# Side-chain swaps in a minibinder against a MoaD/ThiS family protein

The surface this binder covers is made mostly of strands and loops and runs out to the target's C-terminal tail. The target is a MoaD/ThiS family protein from Bdellovibrio, possibly one domain of it, and the binder is a helical miniprotein of 92 residues.

Target sequence: MKIDIKLFGQAKDYFPTSHFQIMSEKESLTVAEIKMKLISQALQPEKSRALIEDSALATEVRVLQNHEQITSGGVIFVLPPVCGG

Starting binder: SGEELAKAVEEAAKRINIPPKFFIEYFEVLHGFAEAIGDVDVVIKIMKEAKDEDELVEKLKELAKKKGNEEAEEILKDLVELFKEIKAYRAQ

Structure prediction before any mutation:
């Protein structure tokens, strides 16, 4: 499946672009699994871990729960904490 | 935390009946305001207290003026414009 990632705020500092795709051969991914893929693809993965784990993931219309699964791909927004937190 | 802010924004949007299609734009404005102010907890408190769009704008404007924060005041113009769009959307 393909997931289109859109980054806000300080999350942009950890990636070369603020829009990109992550790919998985799995038919479903949990919010936690998506975060793990984001961390693995960050410019400095271990420095990004705290920010990404502390971020919420959302669709265009709502925040996703930590246990939710994505089955069809689509657009996911990374909603970071406030800078300096 | 990021989850705490995102949940507070979502709950505030539901409380004042912001249509779901505006959620991301609403989050972006409030996240930017909280960054400019430098105190996410006070912004979350205001979002929980405000009962409608007018009260929210009024309380955030008071906070920005009290701190003398011109960047936060400019971001509030984006919030006011967003609420004008929402009002027009509801009237259709």
């Amino acid at each position: 499946m393909k997931i289109d990632i859109k980054l806000f705020g300080q999350a942009k500092d950890y990636f070369p672009t603020s829009h990109f795709q992550i790919m998985s051969e799995k038919e479903s991914l949990t919010v936690a699994e998506i975060k793990m893929k984001l961390i693995s693809q960050a410019l400095q993965p271990e420095k990004s871990r705290a920010l990404i784990e502390d971020s919420a993931l959302a669709t265009e219309v709502r925040v996703l729960q930590n246990h939710e699964q994505i089955t069809s791909g689509g657009v996911i927004f990374v909603l970071p904490p406030v800078c300096g937190g | 935390s990021g989850e705490e802010l995102a949940k507070a924004v979502e709950e505030a949007a539901k409380r004042i009946n912001i249509p779901p299609k505006f959620f991301i734009e609403y989050f972006e404005v409030l996240h930017g305001f909280a960054e400019a102010i430098g105190d996410v907890d006070v912004v979350i408190k205001i979002m929980k207290e405000a009962k409608d769009e007018d009260e929210l704008v009024e309380k955030l404007k008071e906070l920005a003026k009290k701190k003398g924060n011109e960047e936060a005041e400019e971001i509030l113009k984006d919030l006011v414009e967003l609420f004008k769009e929402i009002k027009a959307y509801r009237a259709q």

Every structure and binding change here comes from a computational model that scores predicted interfaces, with nothing measured. Each variant is compared with the parent, meaning the best design so far. Target residues are marked as such, and all others belong to the binder.

## F27L/A34V

Q: What follows from F27L/A34V, both in helix 2?

A: The variant is about level with the parent by the score. L27 keeps the phenylalanine's contact with target L79 and adds target F8, while V34 rests on target V82, which alanine only grazed. Losses elsewhere, including E3's backbone hydrogen bond with target D54, may offset this extra nonpolar packing. The parent stays.

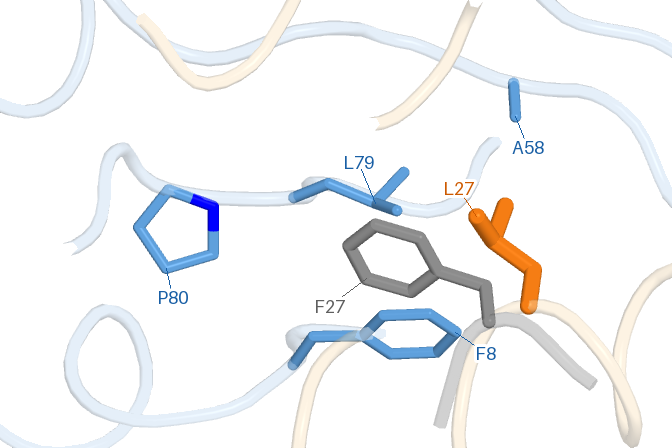
F27L near target F8, L79 and P80, with the old side chain gray, the new one orange and target residues blue. Only one of the repeated predictions is pictured each time, with dashes for its possible hydrogen bonds; the text counts only contacts that most of the models share.

## E10K/A34G

Q: How does E10K/A34G, spanning helices 1 and 2, fare?

A: By the score it is far inferior, and the model cannot place it reliably. E10 lies against target V63 and hydrogen-bonds to its backbone. Lysine reverses the charge and cannot accept that bond, while glycine tends to loosen a helix, so either swap could be responsible.

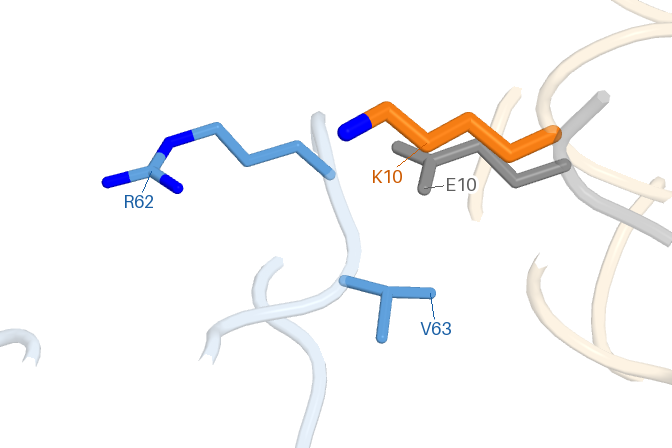
E10K beside target R62 and V63.

## F23Y/E35Q

Q: What does F23Y/E35Q do in helix 2?

A: It is inferior by the score. F23 packs against target V61, R62, V63 and L79, but Y23 retains only V61. Q35 keeps target V82 and adds packing and a backbone hydrogen bond at target C83, yet the pair as a whole falls short.

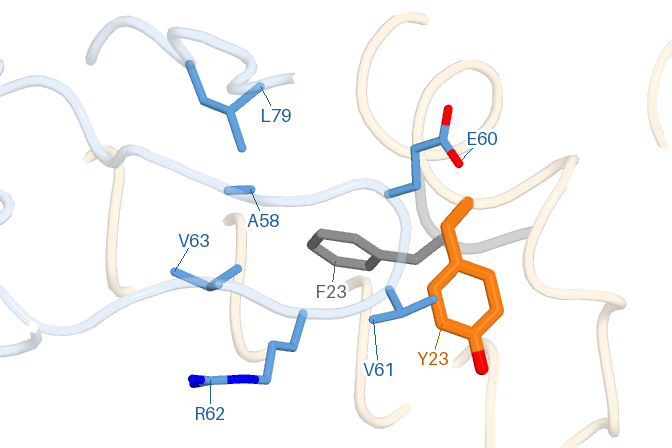
F23Y with target V61, R62, V63 and L79.

## G2E/A6P

Q: How does helix 1 take G2E/A6P?

A: The result is far inferior by the score, with no trustworthy binding mode. In the parent, G2 shares a backbone hydrogen bond with target D54, and A6 skims target A56, V63 and L79. Proline may disrupt the helix or glutamate may repel the aspartate; the pair cannot separate these possibilities.

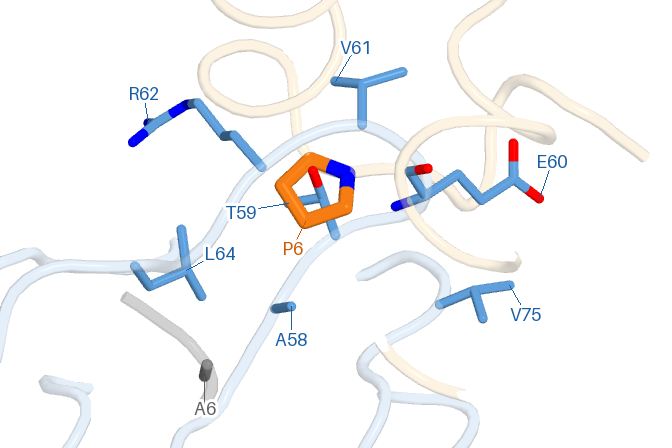
A6P laid over the parent's pose, near target A58, V61, R62 and L64.

## G2A

Q: What comes of G2A, at the start of helix 1?

A: This variant is inferior by the score. A2 trades the backbone bond with target D54 for packing on target S55, P80 and P81. E3 also loses its bond to that aspartate, and E10 lets go of target V63, suggesting that one methyl group shifts the helix.

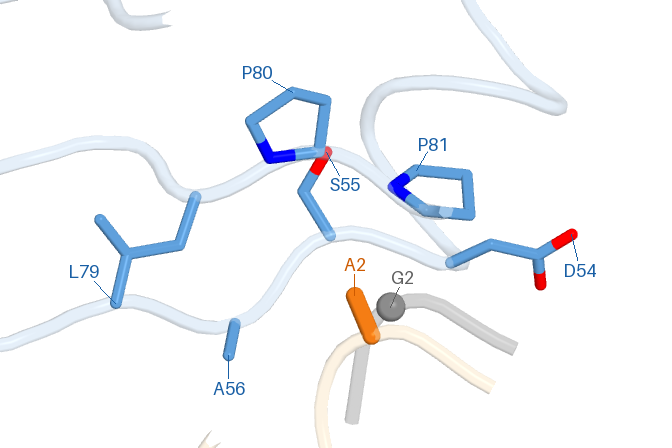
G2A among target D54, S55, P80 and P81.

## F23L/E35Y

Q: Where does F23L/E35Y, in helix 2, stand?

A: It is roughly equal by the score, so the parent is kept. L23 holds target V61 and R62 but gives up target V63 and L79. Y35 sits on target V82 as glutamate did. A nonpolar side chain without a ring seems acceptable at 23, at least in this pairing.

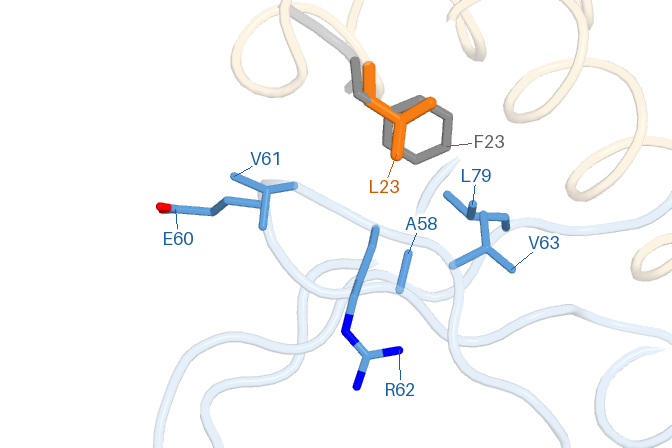
F23L facing target V61, R62, V63 and L79.

## K14R

Q: What is the effect of K14R in helix 1?

A: By the score, little changes, and the swap is not adopted. Neither side chain makes lasting contact with the target, and both are positively charged.

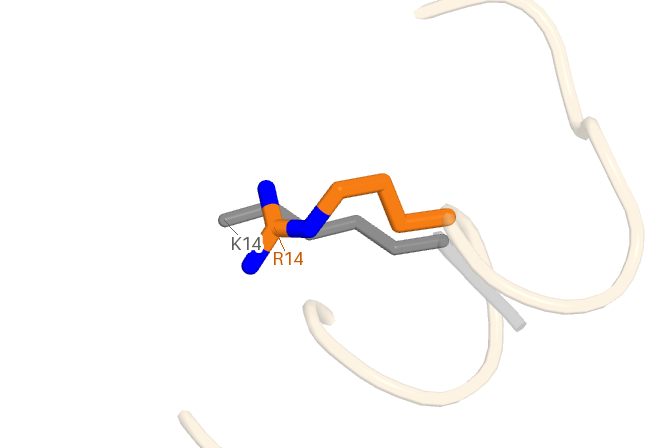
K14R, with no target residue close enough to draw.

## L5A

Q: How does L5A, in helix 1, compare?

A: It is far inferior by the score and yields no dependable pose. L5 only brushes target V82, too little to explain so large a drop. Its bulk may instead support the binder's own helix packing.

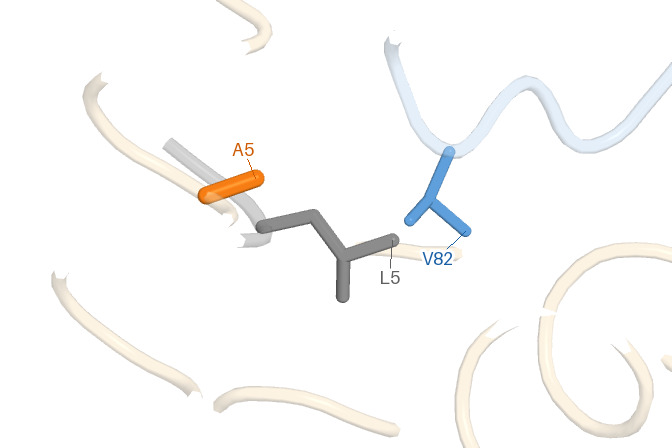
L5A near target V82.

## A6P/F23M

Q: What happens with A6P/F23M, in helices 1 and 2?

A: The pair proves far inferior by the score, and its placement is uncertain. Methionine replaces the ring lying across target V61, R62, V63 and L79. Both variants with proline at 6 lose their pose, which casts suspicion on it and leaves methionine's own effect unknown.

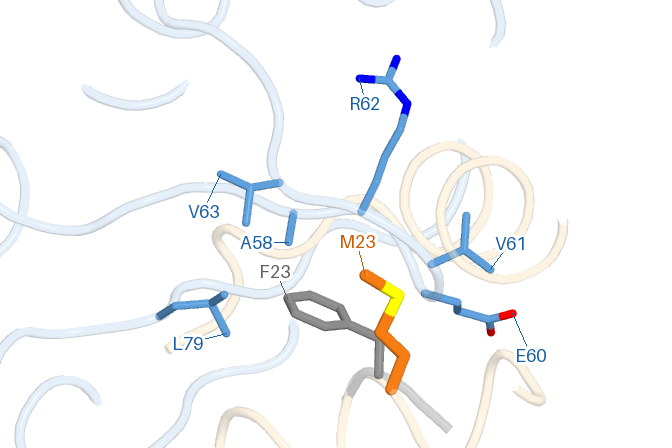
F23M laid over the parent's pose, with target V61, R62, V63 and L79.

## F23R

Q: What does F23R do in helix 2?

A: By the score it is far inferior, with no convincing complex. The swap brings a positive charge to a largely nonpolar patch next to target R62, so burial of that charge and repulsion are both plausible costs.

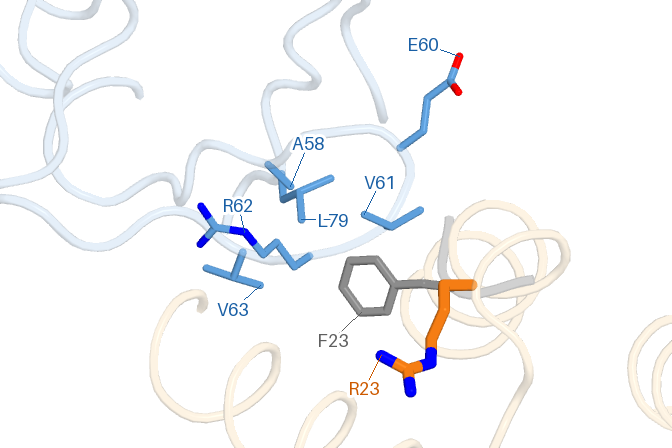
F23R laid over the parent's pose, near target V61, R62 and L79.

## P20N/I24L

Q: How does P20N/I24L, early in helix 2, turn out?

A: It is inferior by the score. N20 touches target V61 as proline did. L24 keeps isoleucine's contacts with target F8 and F77 but loses target E60, and F23 slips off target L79. Altered branching or the loss of proline's rigidity could loosen the fit.

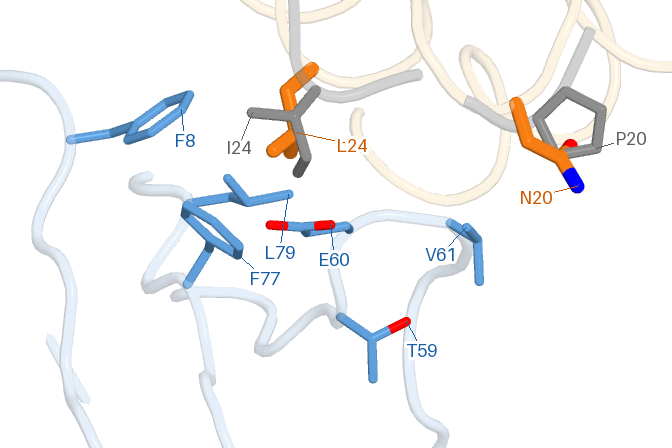
P20N/I24L with target F8, E60, V61 and F77.

## F23H

Q: How does the binder respond to F23H in helix 2?

A: The variant ranks as inferior by the score. H23 holds none of phenylalanine's contacts steadily, while P20 leaves target V61 and E35 leaves target V82. This smaller, more polar ring seems a poor match for the patch.

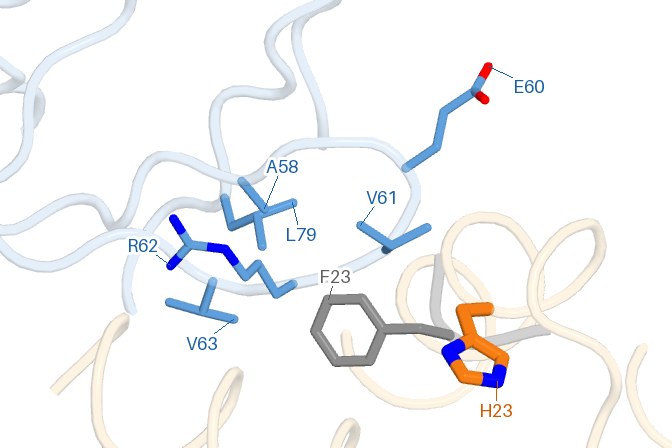
F23H opposite target V61, R62, V63 and L79.

## H31W

Q: What results from H31W in helix 2?

A: It is far inferior by the score, and the model settles on no pose. H31 rests on target P80 and hydrogen-bonds to the backbone of target P80 and P81. Tryptophan is probably too bulky to reproduce that arrangement.

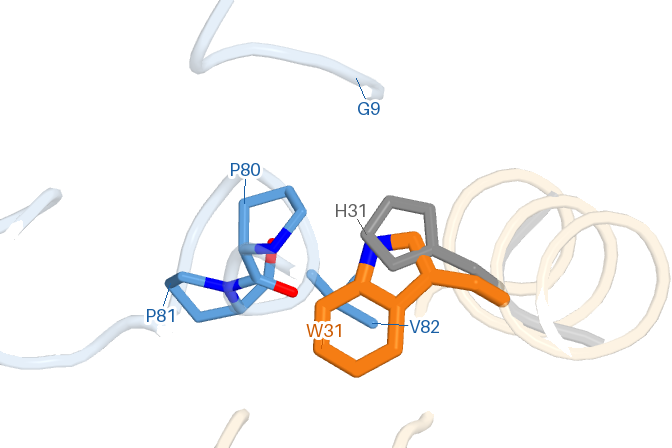
H31W laid over the parent's pose, by target G9, P80, P81 and V82.

## L5W/A6Y

Q: How does L5W/A6Y fare in helix 1?

A: By the score, the pair is far inferior and cannot be placed with confidence. Two large rings replace residues that only graze the target, L5 at target V82 and A6 at target A56, V63 and L79. Crowding is likely, though either ring could cause it.

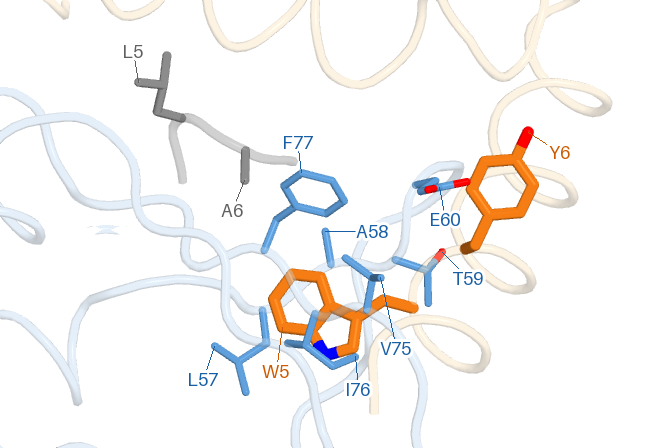
L5W/A6Y laid over the parent's pose, near target L57, A58, T59 and F77.

## F23Y

Q: What does F23Y do by itself?

A: Alone, it is inferior by the score. Y23 again keeps only target V61, while E3 loses its bond to target D54 and H31 its bond to target P81. The added hydroxyl appears to displace the ring, which could also account for the F23Y/E35Q result.

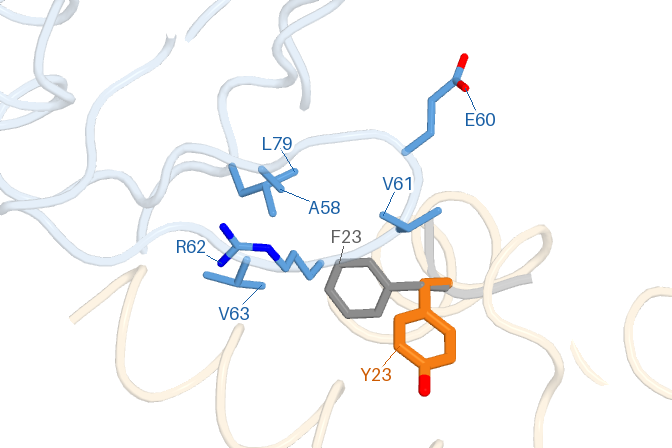
F23Y beside target V61, R62, V63 and L79.

## A6V

Q: Where does A6V leave helix 1?

A: The variant is far inferior by the score, without a reliable pose. Alanine's light contact with target A56, V63 and L79 may reflect a tight space, and valine is also a weaker helix former. Both readings fit the variants with proline or tyrosine here.

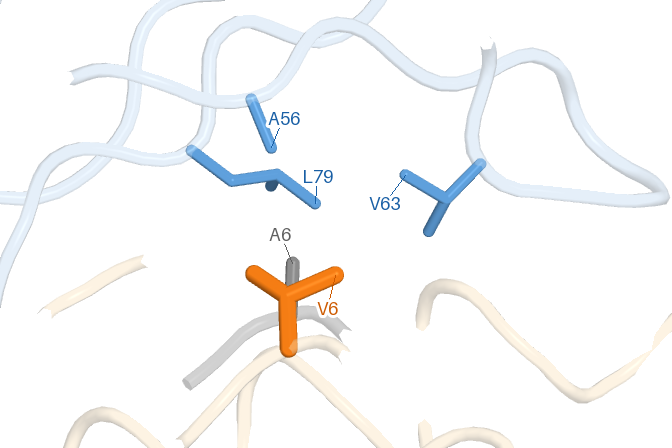
A6V with target A56, V63 and L79.

## L5F

Q: What comes of L5F in helix 1?

A: It is superior by the score and becomes the parent. F5 packs against target V82, which leucine only brushed. A34 now meets that valine too, and G2 gains a hydrogen bond to target D54. Given the L5A result, nonpolar bulk seems useful here, with phenylalanine large enough to reach the target.

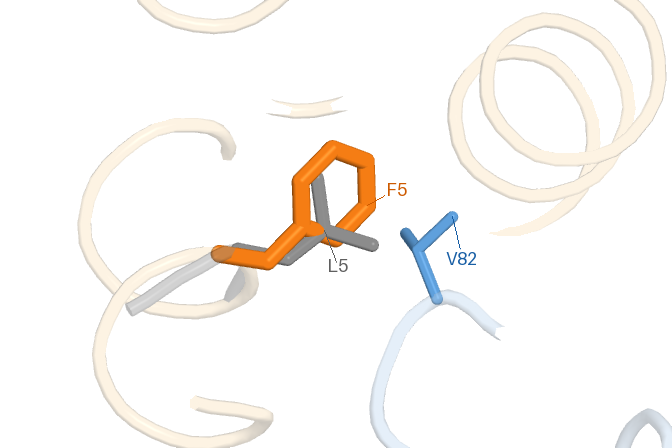
L5F next to target V82.

## E3Q/F27V

Q: How does E3Q/F27V, in helices 1 and 2, compare?

A: By the score it is superior, and both swaps join L5F in the parent. E3 only skims target D54 and A56 in the L5F design, whereas Q3 hydrogen-bonds to the backbone of target L64. V27 keeps target L79 but releases target F8, which E28 now touches.

A6 gains packing on target V63 and I24 a backbone bond with target E60, although G2, P20 and F23 each lose a contact. Removing a negative charge near the aspartate may help, as may a smaller residue at 27, but neither swap is tested alone.

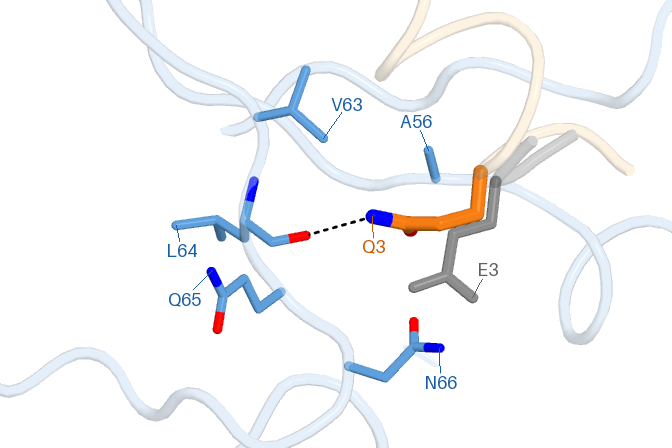
E3Q near target V63, L64, Q65 and N66.

## V40R

Q: What is the effect of V40R in helix 3?

A: This variant is superior by the score and is carried forward. R40 keeps valine's contact with target V82, extends to target G84 and forms a backbone-to-backbone hydrogen bond with target C83, while E35 comes off target V82. The gain seems to come from lying along the tail, as no salt bridge appears.

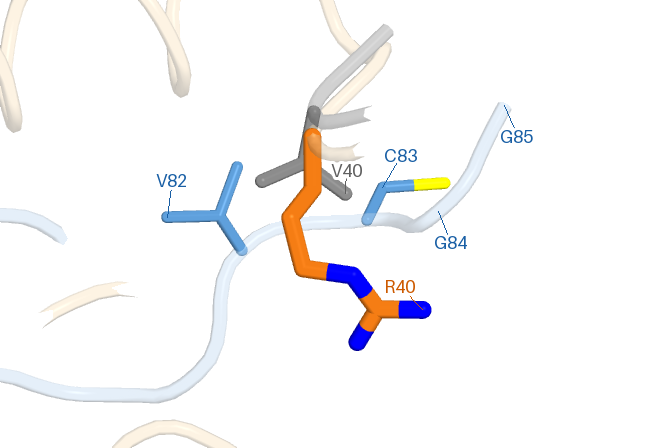
V40R along target V82, C83, G84 and G85.

## What this target wants from a binder

The best design carries E3Q/L5F/F27V/V40R. It is far superior to the start by the score, and its interface is predicted with confidence.

Final binder: SGQEFAKAVEEAAKRINIPPKFFIEYVEVLHGFAEAIGDRDVVIKIMKEAKDEDELVEKLKELAKKKGNEEAEEILKDLVELFKEIKAYRAQ

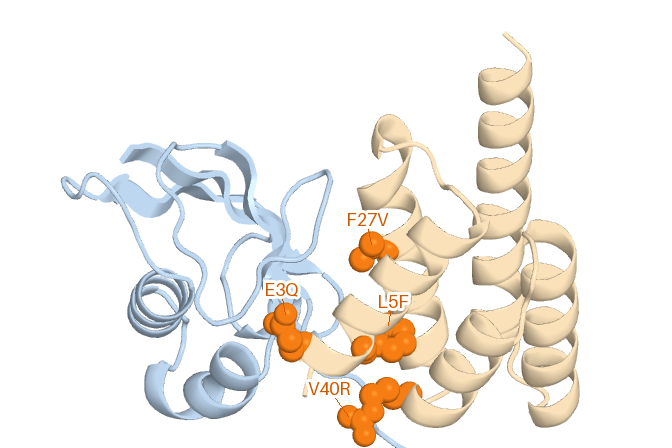
The final complex, with the target pale blue, the binder pale orange and the changed side chains as orange spheres.

The predictions favor nonpolar packing across target F8, V61, F77 and L79, supplied by F23, I24 and V27. Position 23 suits phenylalanine and tolerates leucine in one pairing, while tyrosine, histidine and arginine are disfavored. On the target's tail, the model prefers a sizeable nonpolar residue at 5, with phenylalanine against target V82, and the long reach of arginine at 40.

Polar contacts go mainly to the target's backbone: G2 to target D54, Q3 to target L64, E10 to target V63, H31 to target P80 and R40 to target C83. The support for Q3, E10, I24 and V27 rests on paired swaps and is less direct.

For stronger predicted binding, keep glycine at 2, alanine at 6 and histidine at 31, where the larger replacements tried all fare worse, and avoid trimming position 5 to alanine.